Biochemist: How does an antibody grip a surface where acidic and basic side chains lie beside exposed hydrophobic ones? That is the problem posed by this phage protein from Paenibacillus.

The target sequence: MGKLTDLDEAIFDYEGEHGRIPEKVIVSIKYFNELIKDPKARQAVILSHDGSLTIMGIPCEKKPKQTEDYIFE

The starting antibody Fv: VH: EVQLVESGAEVKKPGSSVKVSCKASGGTTLALWVTWVRQAPGQGLEWVGGFLLNPGAINYAQKFQGRVTITADESTSTAYMELTSLTSEDTAVYYCARWRPISPNKDHPWGQGTLVTVSS VL: DIQLTQSPSSLSASVGDRVTITCQASQDLLPNLNWYQQKPGKAPNLLIYDAKNPKTGVPSRFRGSGSGTDFTFTISSLQPEDIATYYCQQAWGRIWTFGQGTRLEIK

Here is the predicted structure of the unmutated complex.
Amino acid sequence: MGKLTDLDEAIFDYEGEHGRIPEKVIVSIKYFNELIKDPKARQAVILSHDGSLTIMGIPCEKKPKQTEDYIFE
Amino acid sequence: EVQLVESGAEVKKPGSSVKVSCKASGGTTLALWVTWVRQAPGQGLEWVGGFLLNPGAINYAQKFQGRVTITADESTSTAYMELTSLTSEDTAVYYCARWRPISPNKDHPWGQGTLVTVSS
Amino acid sequence: DIQLTQSPSSLSASVGDRVTITCQASQDLLPNLNWYQQKPGKAPNLLIYDAKNPKTGVPSRFRGSGSGTDFTFTISSLQPEDIATYYCQQAWGRIWTFGQGTRLEIK
Repeated sequence: MGKLTDLDEAIFDYEGEHGRIPEKVIVSIKYFNELIKDPKARQAVILSHDGSLTIMGIPCEKKPKQTEDYIFE
Repeated sequence: EVQLVESGAEVKKPGSSVKVSCKASGGTTLALWVTWVRQAPGQGLEWVGGFLLNPGAINYAQKFQGRVTITADESTSTAYMELTSLTSEDTAVYYCARWRPISPNKDHPWGQGTLVTVSS
Repeated sequence: DIQLTQSPSSLSASVGDRVTITCQASQDLLPNLNWYQQKPGKAPNLLIYDAKNPKTGVPSRFRGSGSGTDFTFTISSLQPEDIATYYCQQAWGRIWTFGQGTRLEIK
């Protein structure tokens, strides 16, 4: 199961538990680099001209020192 | 188990505009993952436009560029598609659908369709 | 823009027949091609995603295959309830594209 699919399923589960999608996804650099290898990342990961990043429409930050693959806020 | 409910059928004159609504139930964020597809009588499916994974980053099919506006109201979980300068070639059933590209086995509901008839 | 060409445009077959529909893309889609079934008066219904994966609850007679630019949808033993129009579809590059559809009728 791919890293992007795992994240999307986690977001789906978060929505079921909280009644809303996460306000932000914080990812490790390693995990992000693996996410973008998925061909579907072209549809799901957007880097805007102003440098802002979204994954599946959710604001995303890359955090170099983070040990967790992802954290939801 | 998200359900999408569209507004009722409309009869319009050429040159006018129509605005179709699509309301999501089940407490989900419709504005991030909604798309619109139409089907003229006896014809195939034709993509109109939608929100494709980025709030405020809307894409329209080239055929509709300049005539269509897609918006959403997150507070009411309702998306809208407005099509202007109608002609008889715009007579069709208009569907909204929630799109989830990464895990497509999950949650891909379609609205029931809204018939828009454009006649003189 | 990506174009999807389905073949045939229509076909008639008997109950129990094997039915094959093809979809050719104007560029490489990897496995990112979906198949929808639409019955008259109803919204389209997703059957196969990412070329070969059946959606949960889809009967096993429905199968998809292919990658790149050439994709195939097969019904192994046609049933009366399979009368419908079938569409291939892609969402690569944040734009959806449908094939023109294949109308399937029972002889």

Structural biologist: Burying a charge costs hydration, so shape and charge both matter. Every structure and effect on binding here comes from computation rather than experiment. H: and L: mark the antibody's heavy and light chains, each numbered sequentially, and target residues have no prefix. The template is the best design so far.

Biochemist: The first step is H:T28F + H:P55M + H:W99I + L:L29I. H:Thr28 grazes Glu15, H:Pro55 rests on Gly57, and the others make no lasting contact. Does the binder hold on any differently?

Structural biologist: Yes, it is predicted to hold far better, and becomes the template. H:Phe28, in CDR-H1, lies against Phe12, Glu15 and Gly16, while the other new residues make no lasting contact. The ring plausibly buries more surface, but the mutations arrive together, so none earns sole credit.

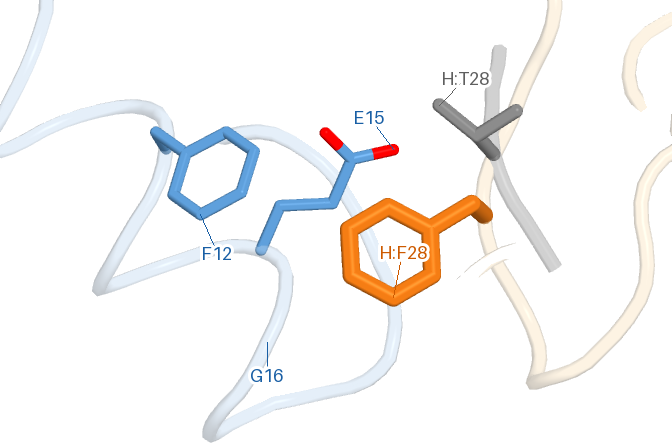
H:T28F beside Phe12, Glu15 and Gly16, with the old side chain gray, the new one orange and target residues blue. Here and below, any dashes link polar atoms that lie close in one sampled model; the text goes by what most predictions agree on, which may be fewer bonds.

Biochemist: In CDR-H3, H:Ile102 nestles among Leu4, Asp8, Lys40 and Ala44, its backbone hydrogen-bonded to Thr5. How would H:I102Q change the interaction?

Structural biologist: It would weaken it, by prediction. Glutamine keeps Leu4, Thr5 and Asp8 and reaches Met56, but loses Lys40 and Ala44. A polar amide probably suits this partly hydrophobic niche less well.

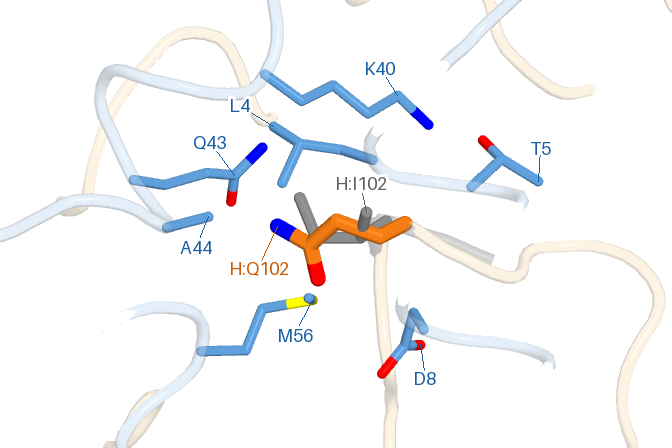
H:I102Q among Leu4, Asp8, Lys40, Ala44 and Met56.

Biochemist: Consider H:F28Y + H:L52S + H:R98N + H:I102D. H:Phe28 and H:Ile102 sit as described, H:Arg98 pairs with Glu15, and H:Leu52 has no stable partner. Is affinity expected to increase?

Structural biologist: No, a large decrease is expected. No reliable pose emerges, so the new contacts are unknown. Removing a positive charge and adding a carboxylate near Asp8 may both be costly.

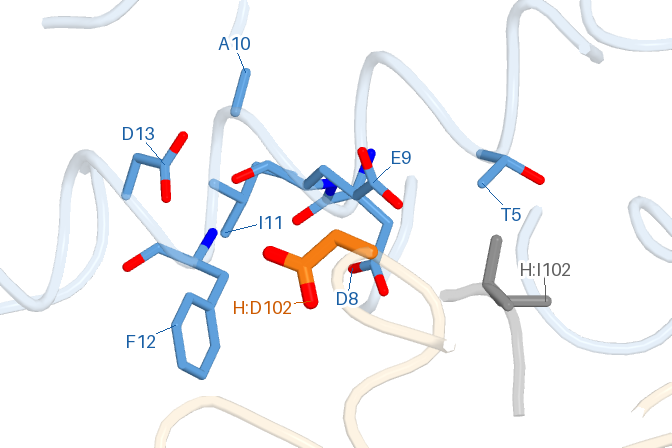
H:I102D overlaid on the template's pose, with Thr5, Asp8, Glu9 and Phe12.

Biochemist: H:Lys106 lies along Glu9 and Phe12 and forms a salt bridge with Asp13. Does H:K106Y lose affinity?

Structural biologist: Yes, predicted affinity drops sharply. Tyrosine still touches Glu9 and Phe12 but cannot make the salt bridge, suggesting that the charge matters.

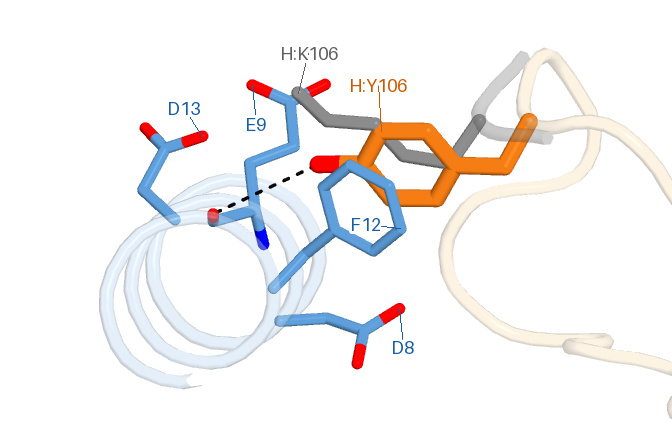
H:K106Y with Asp8, Glu9, Phe12 and Asp13.

Biochemist: H:Trp33 leans on Met56. If we make H:W33D, do we lose affinity?

Structural biologist: Yes, computed affinity falls. Aspartate finds no lasting contact, and is probably too short and polar to cover methionine.

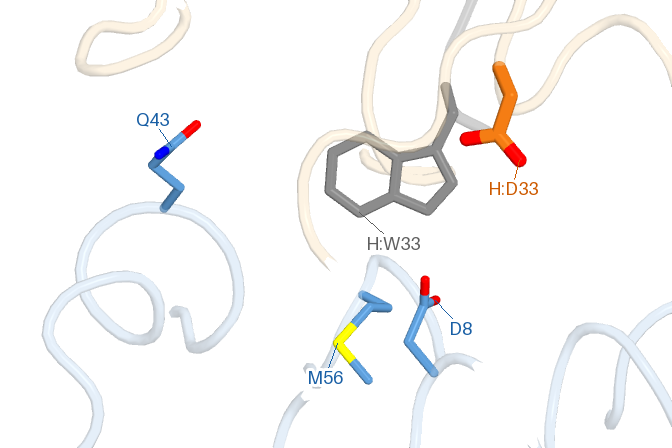
H:W33D with Asp8, Gln43 and Met56.

Biochemist: In CDR-L1, L:Asn32 just brushes Lys40. With L:N32E, does the binder hold on differently?

Structural biologist: Yes, its modelled hold improves, and this becomes the template. Glutamate settles against Lys40 and forms a salt bridge with Arg42, so its reach and charge appear to suit this basic patch.

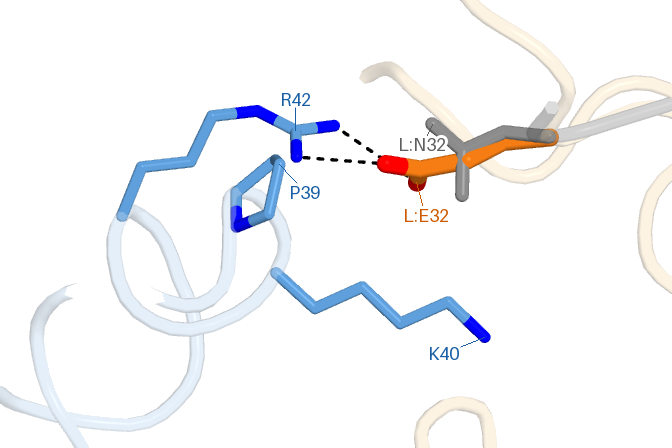
L:N32E with Pro39, Lys40 and Arg42.

Biochemist: H:Phe28 covers Glu15 and Gly16, the H:Thr29 backbone bonds to Glu15, H:Leu32 skims Ile21, Met56 and Gly57, and H:Asn54 meets Ile46. How would H:F28Q + H:T29G + H:L32M + H:N54D change the interaction?

Structural biologist: It is predicted to weaken greatly. Glutamine keeps the ring's neighbours, but glycine and methionine disengage, and aspartate only grazes Ile46 and Gly57. The H:Lys106 salt bridge also goes, so the cost may be shared.

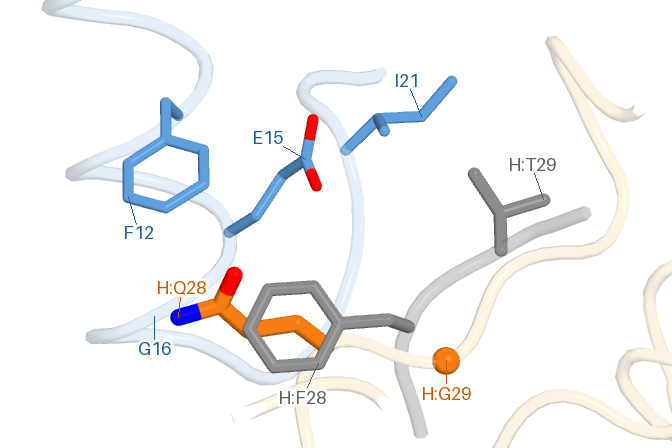
H:F28Q + H:T29G with Phe12, Glu15, Gly16 and Ile21.

Biochemist: H:Gly27 brushes Glu15 and Gly19, H:Arg100 pairs with Asp8 and touches Phe12, the H:Pro101 backbone bonds to Lys40, and L:Glu32 pairs with Arg42. Should H:G27Q + H:R100L + H:P101T + L:E32G increase affinity?

Structural biologist: No, a steep decrease is expected. The variant cannot be placed with confidence, though losing charged partners for both Asp8 and Arg42 is a plausible cause.

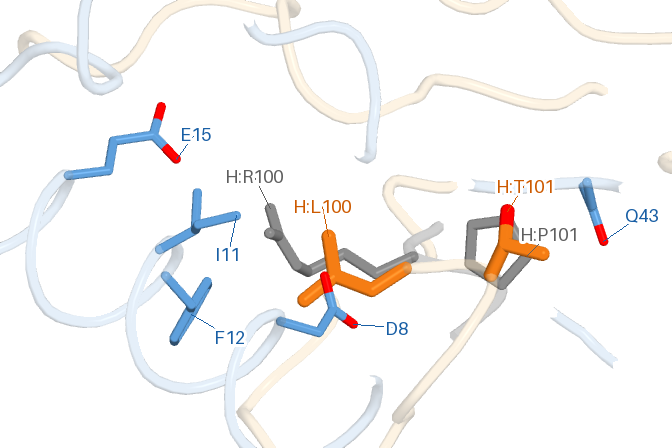
H:R100L + H:P101T with Asp8, Ile11, Phe12, Glu15 and Gln43.

Biochemist: In this template H:Trp33 touches Ile21, and L:Asp50 pairs with Lys40. Does H:W33M + L:D50A lose affinity?

Structural biologist: Yes, the predicted loss is large. Methionine only grazes Asp8, alanine has no partner, and L:Glu32 loses its bridge to Arg42. Leaving the basic patch unpaired probably compounds the loss of the ring.

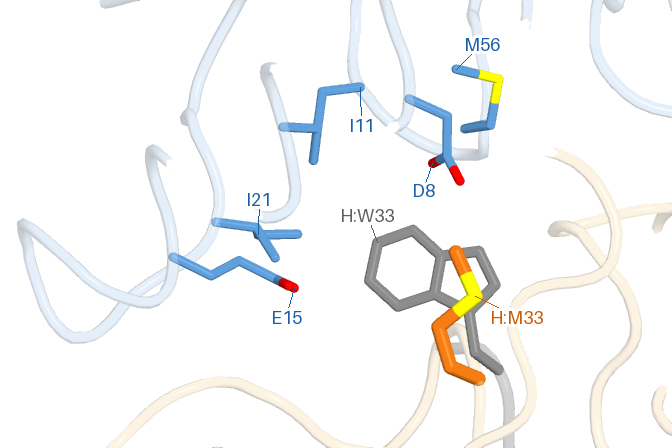
H:W33M with Asp8, Ile21 and Met56.

Biochemist: Take H:L32R + H:R98I + H:P101S + H:I102F. The old residues respectively skim the Ile21 patch, pair with Glu15, bond to Lys40 and fill the Leu4 niche. Do we lose affinity?

Structural biologist: Yes, computed affinity falls a long way. Arginine reaches Ile21 and the Met56 backbone, serine keeps the Lys40 bond, and phenylalanine occupies the niche. Losing the Glu15 salt bridge and the packing of H:Ser103 may outweigh all that.

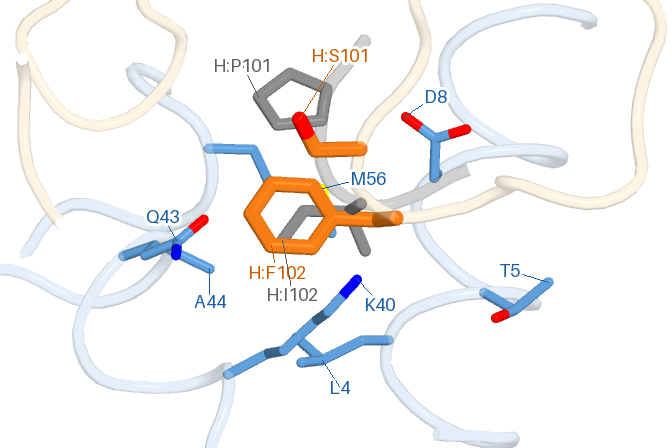
H:I102F + H:P101S with Leu4, Asp8, Lys40, Ala44 and Met56.

Biochemist: H:Leu32 lightly touches Ile21, Met56 and Gly57. Does H:L32I alter the hold?

Structural biologist: Not really; the prediction is about the same, and the template keeps leucine. Isoleucine skims Ile21 and Met56, so this loose contact seems to tolerate either shape.

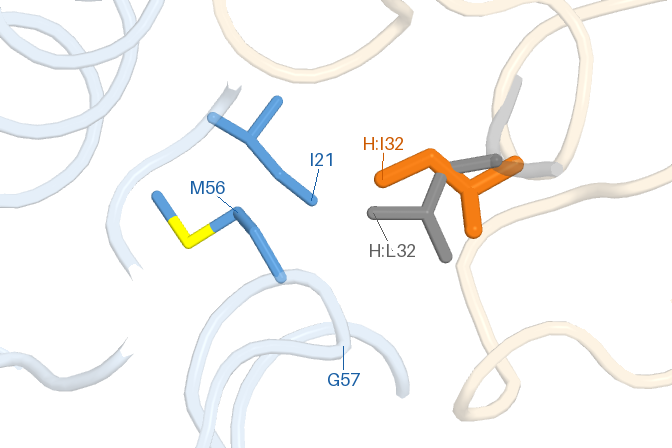
H:L32I with Ile21, Met56 and Gly57.

Biochemist: H:Leu53 rests on Gln43, and L:Gly93 brushes Arg42 and Gln43. How would H:L53F + L:G93P change the interaction?

Structural biologist: It would weaken it in the model. Phenylalanine adds Ala44 and a backbone bond to Gly57, but L:Trp92 loses its backbone bonds to Arg42 and Gln43, and L:Glu32 its salt bridge. Proline may distort CDR-L3, though its effect isn't isolated.

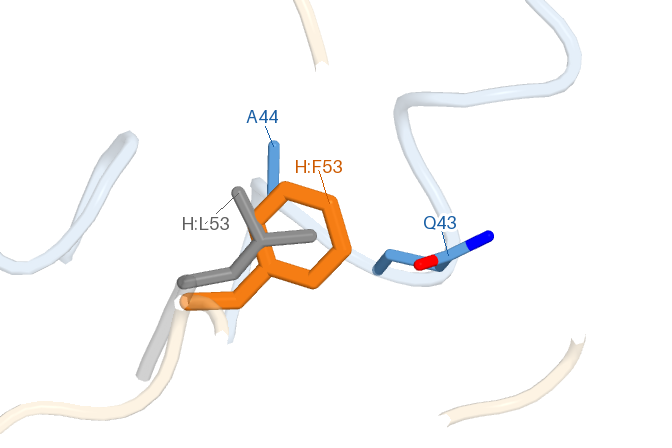
H:L53F with Gln43 and Ala44.

Biochemist: H:His108 has no stable target contact, and L:Ala91 grazes Arg42 and Gln43. Is H:H108N + L:A91T expected to increase affinity?

Structural biologist: Yes, an increase is expected, and both join the template. Their own contacts are unchanged and don't explain it. Elsewhere, H:Val2 meets Phe12 and H:Leu32 settles onto Ile21 and Gly57, perhaps through an indirect shift.

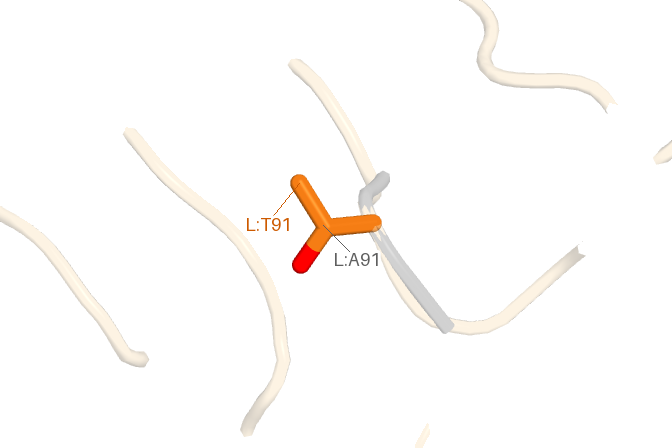
L:A91T, with no target residue near enough to draw.

Biochemist: H:Trp33 now contacts Met56, while L:Glu32 engages Lys40 and Arg42. Does H:W33I + L:E32W lose affinity?

Structural biologist: Yes, a loss is predicted. Isoleucine makes no lasting contact, and the new tryptophan lies on Pro39 and Lys40 without the Arg42 salt bridge. That packing apparently cannot repay what is removed.

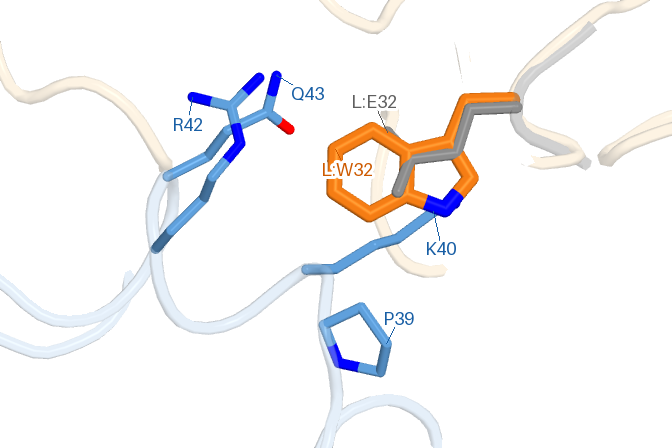
L:E32W with Pro39, Lys40, Arg42 and Gln43.

Biochemist: H:Ser103 hydrogen-bonds to Asp8, while H:Lys106, L:Glu32 and L:Asp50 pair with Asp13, Arg42 and Lys40. If we make H:S103M + H:K106L + L:E32S + L:D50R, do we lose affinity?

Structural biologist: Yes, predicted affinity falls heavily, with no trustworthy pose. Stripping out those polar partners and putting arginine near Lys40 probably spoils the charge match.

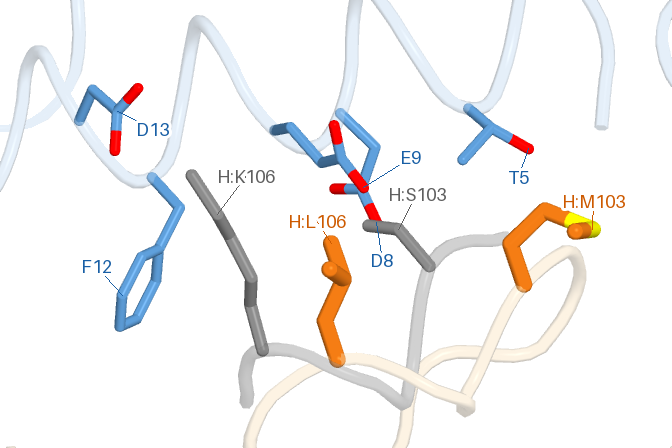
H:S103M + H:K106L with Asp8, Glu9, Phe12 and Asp13.

Biochemist: H:Ser103 fits against Asp8 and Glu9, bonding to Asp8 through both backbone and hydroxyl. Does H:S103R change the hold?

Structural biologist: Yes, the modelled hold is far weaker. Arginine touches Met1 and Thr5 and pairs with Glu9, but gives up the Asp8 bonds. A small, well-placed hydroxyl seems worth more here than a new salt bridge.

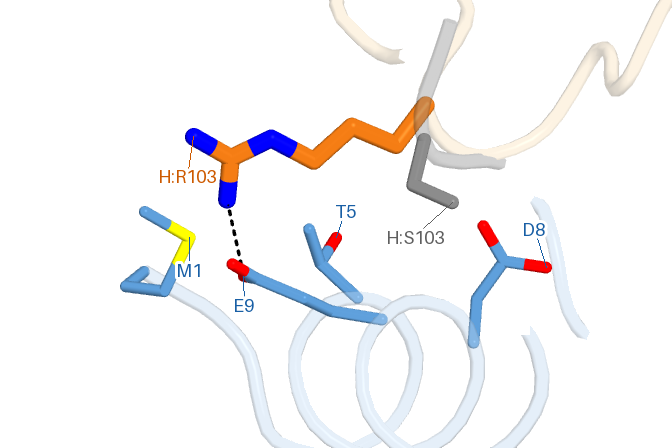
H:S103R with Met1, Thr5, Asp8 and Glu9.

Biochemist: Which design comes out best overall?

Structural biologist: The one carrying H:T28F + H:P55M + H:W99I + H:H108N + L:L29I + L:N32E + L:A91T. It is predicted to bind far better than the start, with moderate confidence in its interface.

Its sequence: VH: EVQLVESGAEVKKPGSSVKVSCKASGGFTLALWVTWVRQAPGQGLEWVGGFLLNMGAINYAQKFQGRVTITADESTSTAYMELTSLTSEDTAVYYCARIRPISPNKDNPWGQGTLVTVSS VL: DIQLTQSPSSLSASVGDRVTITCQASQDILPELNWYQQKPGKAPNLLIYDAKNPKTGVPSRFRGSGSGTDFTFTISSLQPEDIATYYCQQTWGRIWTFGQGTRLEIK

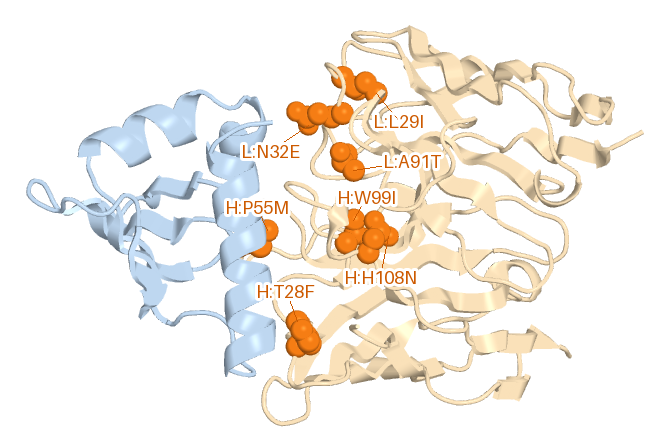
The final complex, with the target pale blue, the binder pale orange and side chains that differ from the start as orange spheres.

Biochemist: What does this target want from a binder?

Structural biologist: The predictions favor a CDR-H3 that meets the acidic helix with positive charges: H:Arg98 at Glu15, H:Arg100 at Asp8 and H:Lys106 at Asp13, though only the lysine is tested alone. They also favor hydrophobic H:Ile102 and small, hydrogen-bonding H:Ser103. The basic patch takes carboxylates, L:Glu32 for Arg42 and L:Asp50 for Lys40, while aromatic H:Trp33 and probably H:Phe28 cover exposed nonpolar surface.

They disfavor polar replacements for H:Trp33 or H:Ile102, a long side chain in place of H:Ser103, and trading established salt bridges for packing alone.